Q: A phenylalanine sits on a helix of our target, a tail assembly chaperone from a viral metagenome. How does the starting nanobody meet it?

Target: MEGKNRPHPEKLGTEMVRPEVGVELGGKVRRLRMDLNAMCCFQEVTGKNLFDSEVASSISRGMTPADLRALLWACLVHEDKKLTIEQVGGWIGSDNMLEVAQGLSGAFANSMPPPEDTDPKG

Starting binder: QVQLQESGGGLVQAGGSLRLSCAASGRQSSEDATGWYRQAPGKERELVATIADGIFKLYADSVRGRFTIARDNAKNTVYLQMNSLNPEDTAVYYCNAGSSQRRSPTRDSYWGQGTQVTVSS

Folding the sequences together gives this model.
């Protein structure tokens, strides 16, 4: 009855699965996690419920910088609940904005079921 | 081996529009993040807009409502539509694209050579 226990169900032995997302922020690599607690933290600050499809659509049309830093902060609370939104905002700049956007996108993808690959590449 | 080519810059009068293109040649996933940055003389380079996985868009406050970023996956091209331009938008605009997979981003990124946008009053 052993051997079927995987802490990461997307196949930890192959790097095509969704591992934890790390981004260098504030002098160290910090792991982003978009779980229920993160979504609650984001909602408390912004009033936006990420489970609401209308909110999700609004974010995909474009986030404000305030929403970006609030979402990044919310994804970091699991590691350090003493962080403030202002501290997190201070770590975001032109030199790392692309990495932050990629990290948030990866954390969002990790919160969802894996996509089906039904289309050929091209 | 991703190469980026910006185009669409030029001289335009205030209130006008321009559309910048960032075409990638080589193999780049549609899931990679792409951003537009700009640098005016004597200023630091600043973010204008980003798009990741085609679903996360971010705009600087100074351009929200005037600029729109979009990706055409079939052409592997990211566009920046710039409307209601004013002289403070004058800058060299750079395209920046990540090479990482969306779930495990790396620090590697690619920059284009830049395209000048000049907005006259």
């Amino acid at each position: 009855m052993e051997g079927k226990n995987r802490p990461h169900p997307e196949k930890l032995g192959t790097e095509m699965v969704r591992p934890e997302v790390g981004v260098e922020l504030g002098g160290k690599v910090r792991r982003l996690r978009m779980d229920l607690n993160a979504m609650c933290c984001f909602q408390e600050v912004t009033g936006k419920n990420l489970f609401d499809s209308e909110v999700a659509s609004s974010i995909s049309r474009g986030m404000t910088p305030a929403d970006l830093r609030a979402l990044l902060w919310a994804c970091l609370v699991h590691e350090d609940k003493k962080l403030t939104i202002e501290q997190v905002g201070g770590w975001i700049g032109s030199d790392n904005m692309l990495e932050v956007a990629q990290g948030l996108s990866g954390a969002f993808a990790n919160s969802m079921p894996p996509p089906e690959d039904t289309d050929p590449k091209g | 081996q991703v190469q980026l080519q910006e185009s669409g810059g030029g001289l335009v009068q205030a209130g006008g529009s321009l559309r910048l293109s960032c075409a990638a040649s080589g193999r780049q996933s549609s899931e990679d993040a792409t951003g537009w940055y700009r640098q005016a003389p004597g200023k630091e380079r600043e973010l204008v807009a980003t798009i990741a996985d085609g679903i996360f868009k971010l705009y600087a406050d100074s351009v929200r409502g005037r600029f729109t970023i979009a990706r055409d996956n079939a052409k592997n091209t990211v566009y920046l539509q710039m409307n209601s331009l004013n002289p403070e938008d004058t800058a060299v605009y750079y395209c920046n694209a990540g090479s990482s997979q969306r779930r495990s981003p790396t620090r590697d990124s690619y920059w284009g050579q830049g395209t000048q946008v000049t907005v006259s009053s």

A: With each chain numbered sequentially, that is target Phe108, and binder Ile55 and Phe56 in the CDR2 loop rest against it. All structures and binding effects here are computed, not measured.

Q: Binder Tyr59 touches target Gly62 and shares a backbone hydrogen bond with Met63, while binder Arg103 grazes target Glu20 and Val21. Does valine in place of Tyr59, with tyrosine in place of Arg103, enhance binding?

A: No, predicted binding is about the same, so the starting design remains the current lead. Val59 keeps both contacts, suggesting they need no ring, and Tyr103 lies against target Pro19.

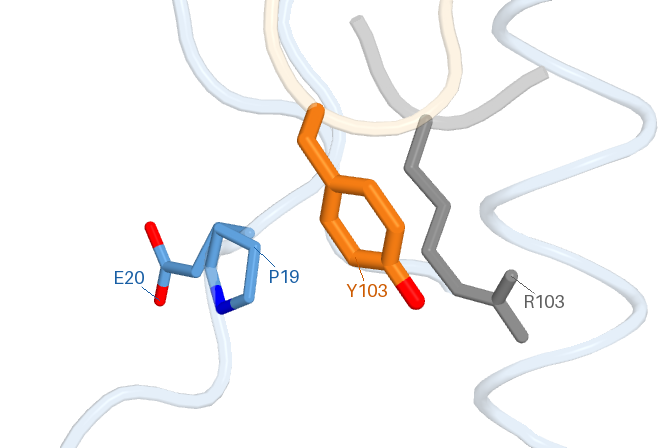
Tyrosine (orange) in place of binder Arg103 (gray), with target Pro19 and Glu20 (blue). Dashes in these pictures mark polar contacts in a single prediction; the text counts only contacts that most of the models share.

Q: Choose a label, beneficial, detrimental or neutral, for proline in place of Thr34, which brushes target Leu98, plus glycine in place of Ser104, which has no stable contact.

A: Detrimental, by prediction. The candidate has no reliable pose. Changing Thr34 may disturb CDR1, but the two effects cannot be separated.

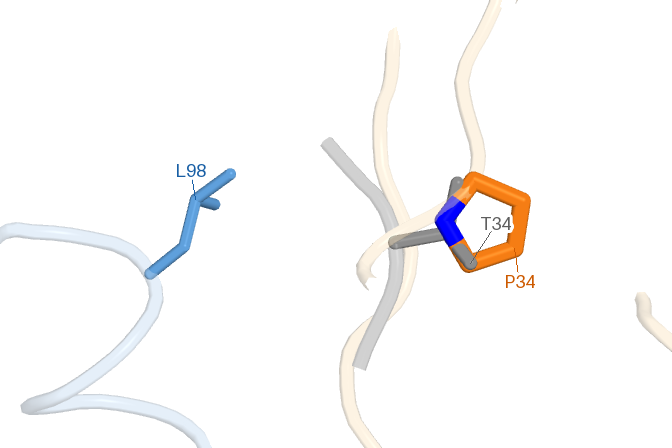
Proline in place of Thr34, with target Leu98.

Q: Binder Thr50 skims target Met97 and Ala101, and binder Leu58 nestles among target Met63, Leu68 and Met97. Can I order asparagine in place of Thr50 and valine in place of Leu58 without losing binding?

A: No, binding is expected to drop. The new contacts are uncertain, though valine may fill that greasy patch less well.

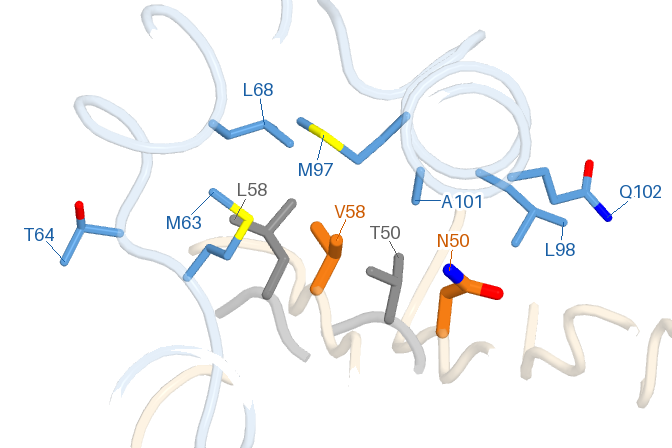
Valine in place of Leu58 and asparagine in place of Thr50, with target Met63, Leu68 and Met97.

Q: Binder Phe56 presses against target Ile59, Met63, Leu104, Ser105 and Phe108, while binder Ser100 just reaches target Gln102. Frankly, is serine in place of Phe56, with phenylalanine in place of Ser100, bad news?

A: Yes, modelled binding suffers, and no clear pose emerges. Small, polar serine probably cannot cover the hydrophobic surface that the ring does.

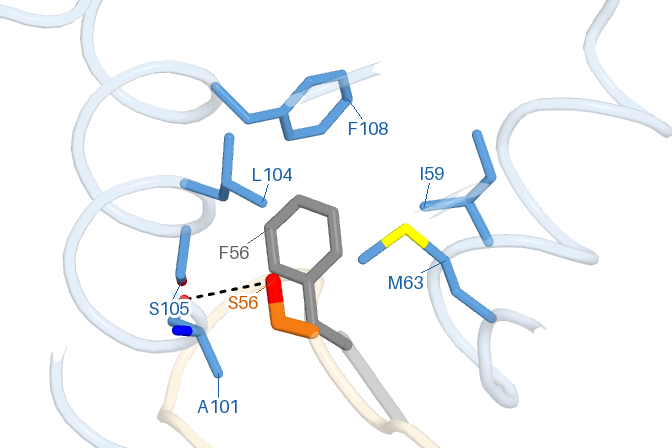
Serine in place of Phe56, with target Ile59, Met63, Leu104 and Phe108.

Q: Binder Lys57 leans on target Arg61 and pairs backbones with Met63. Any penalty from tyrosine in place of Lys57, plus isoleucine in place of the lightly engaged Arg103?

A: Yes, a predicted penalty. Without a dependable pose, the contacts cannot explain it.

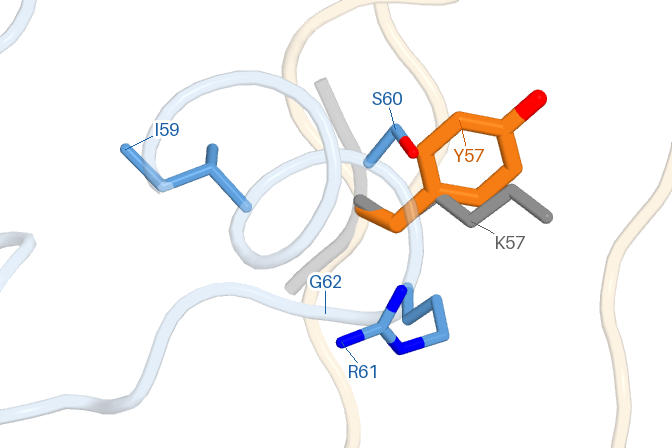
Tyrosine in place of Lys57, with target Ser60, Arg61 and Gly62.

Q: Does glutamate in place of Leu58, on the target's Met63 patch, enhance binding alongside aspartate in place of the unengaged Ser104?

A: No, it reduces predicted binding. The placement is unresolved, but burying a charge among methionines and leucine would plausibly be costly.

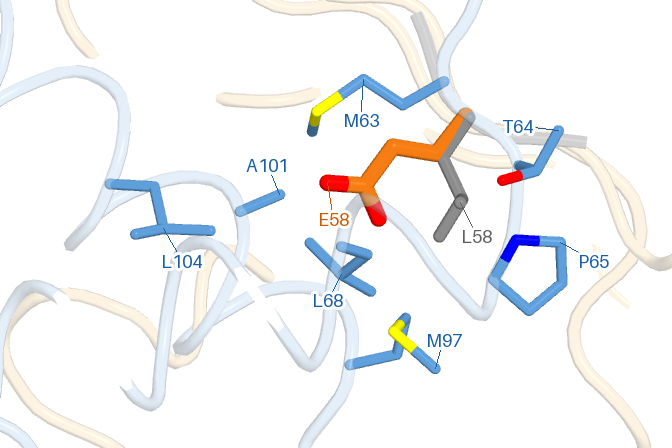
Glutamate in place of Leu58, with target Met63, Leu68 and Met97.

Q: Which label fits methionine in place of Thr34, beside target Leu98, with leucine in place of Phe56, against target Leu104 and Phe108?

A: Detrimental in the model, with no trustworthy pose. Position 56 may need an aromatic shape as well as hydrophobicity, though Met34 could also be responsible.

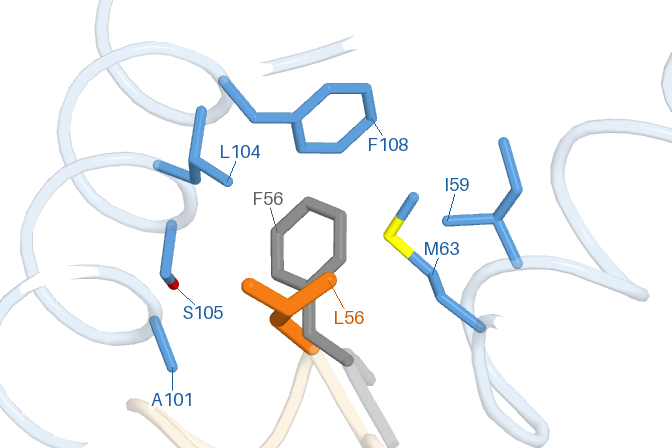
Leucine in place of Phe56, with target Ile59, Leu104 and Phe108.

Q: Binder Ala52 lightly touches target Ala101 and Ser105. Can I safely order glycine in place of Ala52, with histidine in place of Thr34 near target Leu98?

A: No, expect weaker binding. The pose is uncertain. Every candidate replacing Thr34 so far falls behind, hinting at a structural role, although each carries a second substitution.

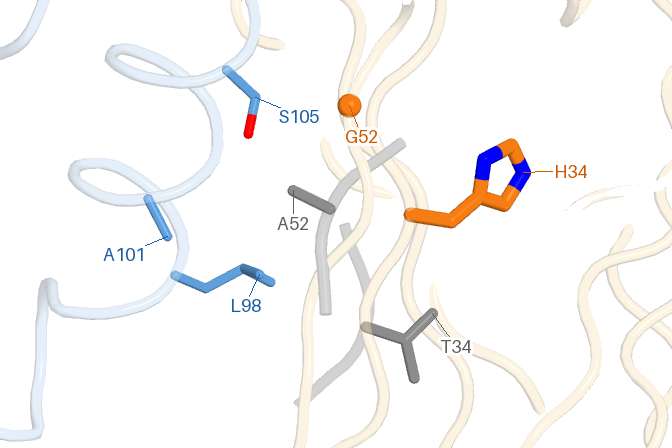
Glycine in place of Ala52 and histidine in place of Thr34, with target Leu98, Ala101 and Ser105.

Q: Is it bad news to put isoleucine in place of Leu58, on the target's Met63 patch, and tyrosine in place of Asn96, which grazes target Leu98?

A: Yes, computed binding suffers. No firm contacts can be read, but after valine and glutamate, this suggests the patch prefers leucine's particular shape. Bulky Tyr96 may contribute too.

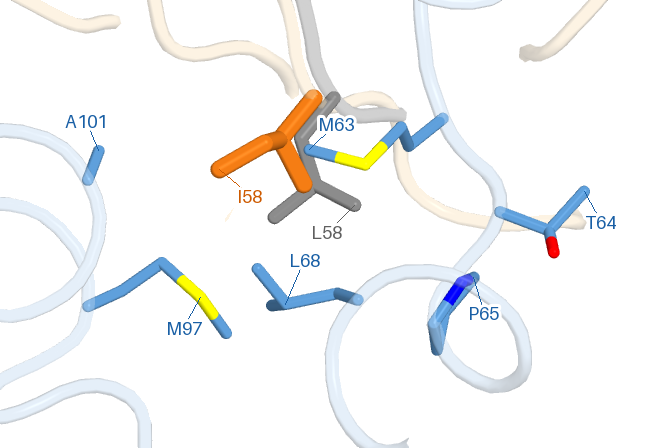
Isoleucine in place of Leu58, with target Met63, Leu68 and Met97.

Q: Any penalty from phenylalanine in place of Ile55, which meets target Phe108, and threonine in place of Lys57, which meets target Arg61?

A: None; it's a predicted bonus, and this becomes the current lead. Phe55 reaches target Ile59 as well as Phe108. Thr57 keeps the bond to target Met63 and hydrogen-bonds to the backbone of Ser60, Arg61 and Gly62. Elsewhere, binder Asp32 and Tyr37 gain bonds to target Gln102 and Ser94, respectively. The ring probably covers more hydrophobic surface while the short hydroxyl side chain suits exposed backbone, but neither earns sole credit.

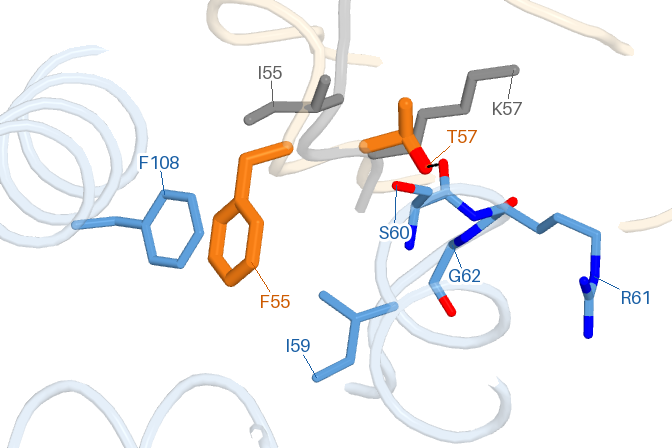
Threonine in place of Lys57 and phenylalanine in place of Ile55, with target Ile59 through Gly62 and Phe108.

Q: Does methionine in place of that backbone-binding Thr57 enhance binding, together with isoleucine in place of Ala97, which skims target Leu98?

A: No, predicted binding falls below the current lead's. The pose is unsettled, but methionine lacks threonine's hydroxyl, a likely cost.

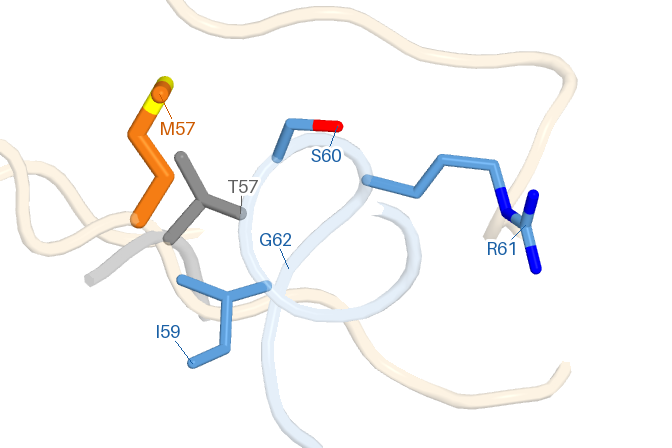
Methionine in place of Thr57, with target Ser60, Arg61 and Gly62.

Q: Which label fits glycine in place of Asp32, hydrogen-bonded to target Gln102, plus serine in place of Arg103, now brushing target Pro19?

A: Beneficial, by a large predicted margin, and both join the current lead. Gly32 only grazes target Gln102 and Ser105, as Ser103 does Pro19. The backbones of binder Ala33 and Leu47 gain bonds to target Gln102 and Ser94, respectively, and Phe55 reaches target Met34. However, Ala33 leaves target Leu98, and binder Tyr37 and Arg64 lose hydrogen bonds. Smaller, uncharged residues may let the binder settle better, though the contacts hardly explain so large a gain.

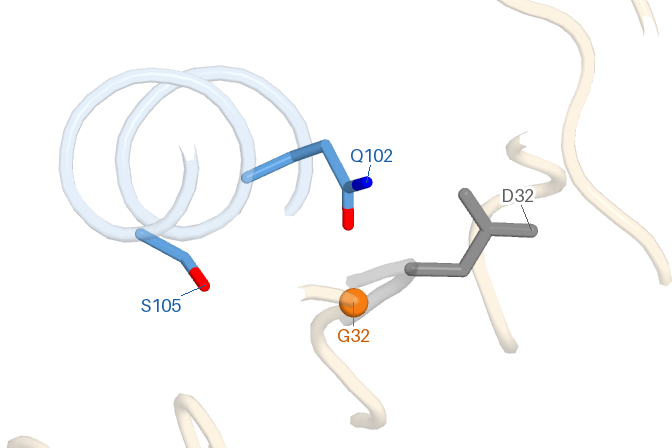
Glycine in place of Asp32, with target Gln102 and Ser105.

Q: Binder Ala33 sits against target Ala101 and Gln102. Honestly, is methionine in place of Ala33, with phenylalanine in place of the lightly touching Gly32, bad news?

A: Yes, modelled binding suffers badly. Phe32 finds no lasting contact. Met33 and Phe56 pick up target Ser105, but Leu47 loses its bond to target Ser94, Phe55 leaves target Ile59, and Asn96 leaves target Leu98. Bulk here probably shifts the whole binder.

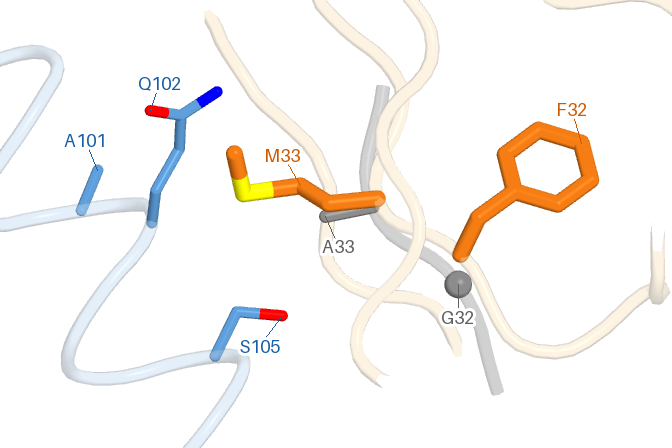
Methionine in place of Ala33 and phenylalanine in place of Gly32, with target Ala101, Gln102 and Ser105.

Q: Binder Phe55 now contacts target Met34, Ile59, Leu71, Leu104 and Phe108, while binder Thr50 skims target Met97, Leu98 and Ala101. Can I order tryptophan in place of Phe55 and proline in place of Thr50 without worry?

A: No, binding is predicted to drop sharply, with no credible pose. Tryptophan may overfill the pocket, or proline may distort the strand entering CDR2.

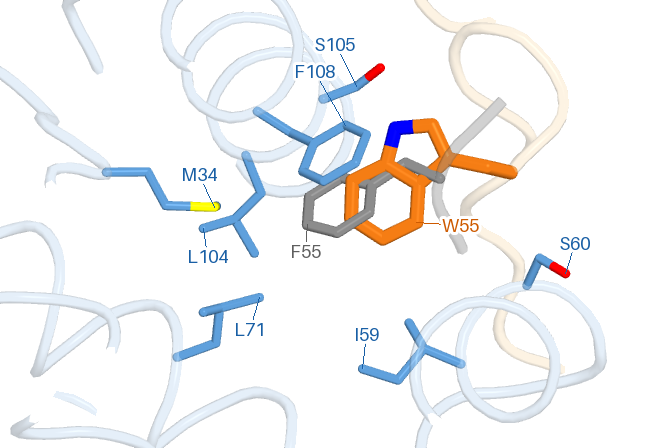
Tryptophan in place of Phe55, with target Met34, Ile59, Leu71 and Phe108.

Q: Any penalty from glycine in place of Ser104 and glycine in place of Arg107? Neither holds a steady contact in the current lead.

A: None; it's a computed bonus, and both are kept. Gly104 pairs backbones with target Glu20 and Gly22, and the Gly107 backbone bonds to target Gln102, while binder Ala33 loses its bond there. Binder Tyr37 and Leu47 add contacts with target Ser94, and Thr50 with target Met97. Glycine's flexibility probably lets CDR3 lie closer.

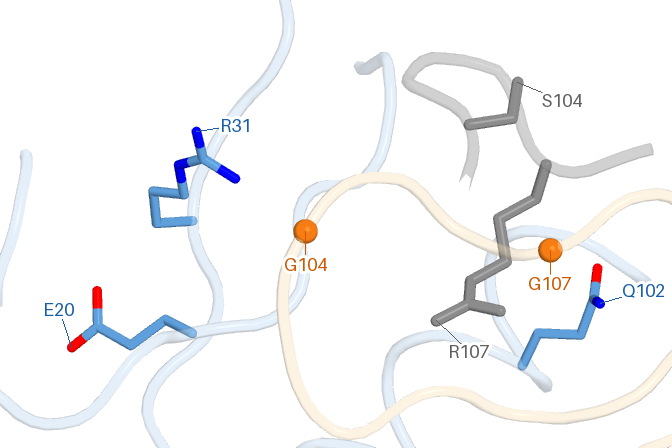
Glycine in place of both Ser104 and Arg107, with target Glu20, Arg31 and Gln102.

Q: Which design comes out best overall?

A: That candidate, predicted to bind far better than the start. It carries Gly32, Phe55, Thr57, Ser103, Gly104 and Gly107.

Final binder: QVQLQESGGGLVQAGGSLRLSCAASGRQSSEGATGWYRQAPGKERELVATIADGFFTLYADSVRGRFTIARDNAKNTVYLQMNSLNPEDTAVYYCNAGSSQRSGPTGDSYWGQGTQVTVSS

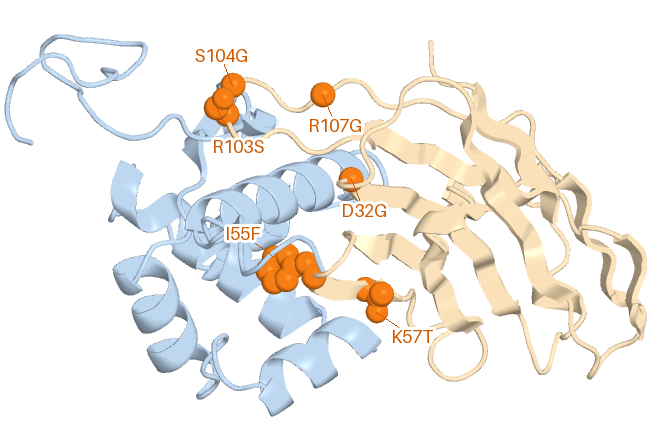
The final complex, with the target pale blue, the binder pale orange and side chains that differ from the start as orange spheres.

Q: What does this target want from a binder?

A: The predictions favor a hydrophobic CDR2, with phenylalanines at 55 and 56 around target Ile59 and Leu104, and leucine at 58 against target Met63, Leu68 and Met97. Between them, threonine at 57 supplies a hydroxyl for the target's backbone. They also favor small residues at binder positions 32, 33 and 103, and glycines at 104 and 107 for backbone bonding. They disfavor bulk at 32 and 33, replacing Thr34 or Thr50, tryptophan at 55, long side chains at 57, and charge or altered branching at 58. Because the substitutions come in pairs, each single-position preference remains an inference.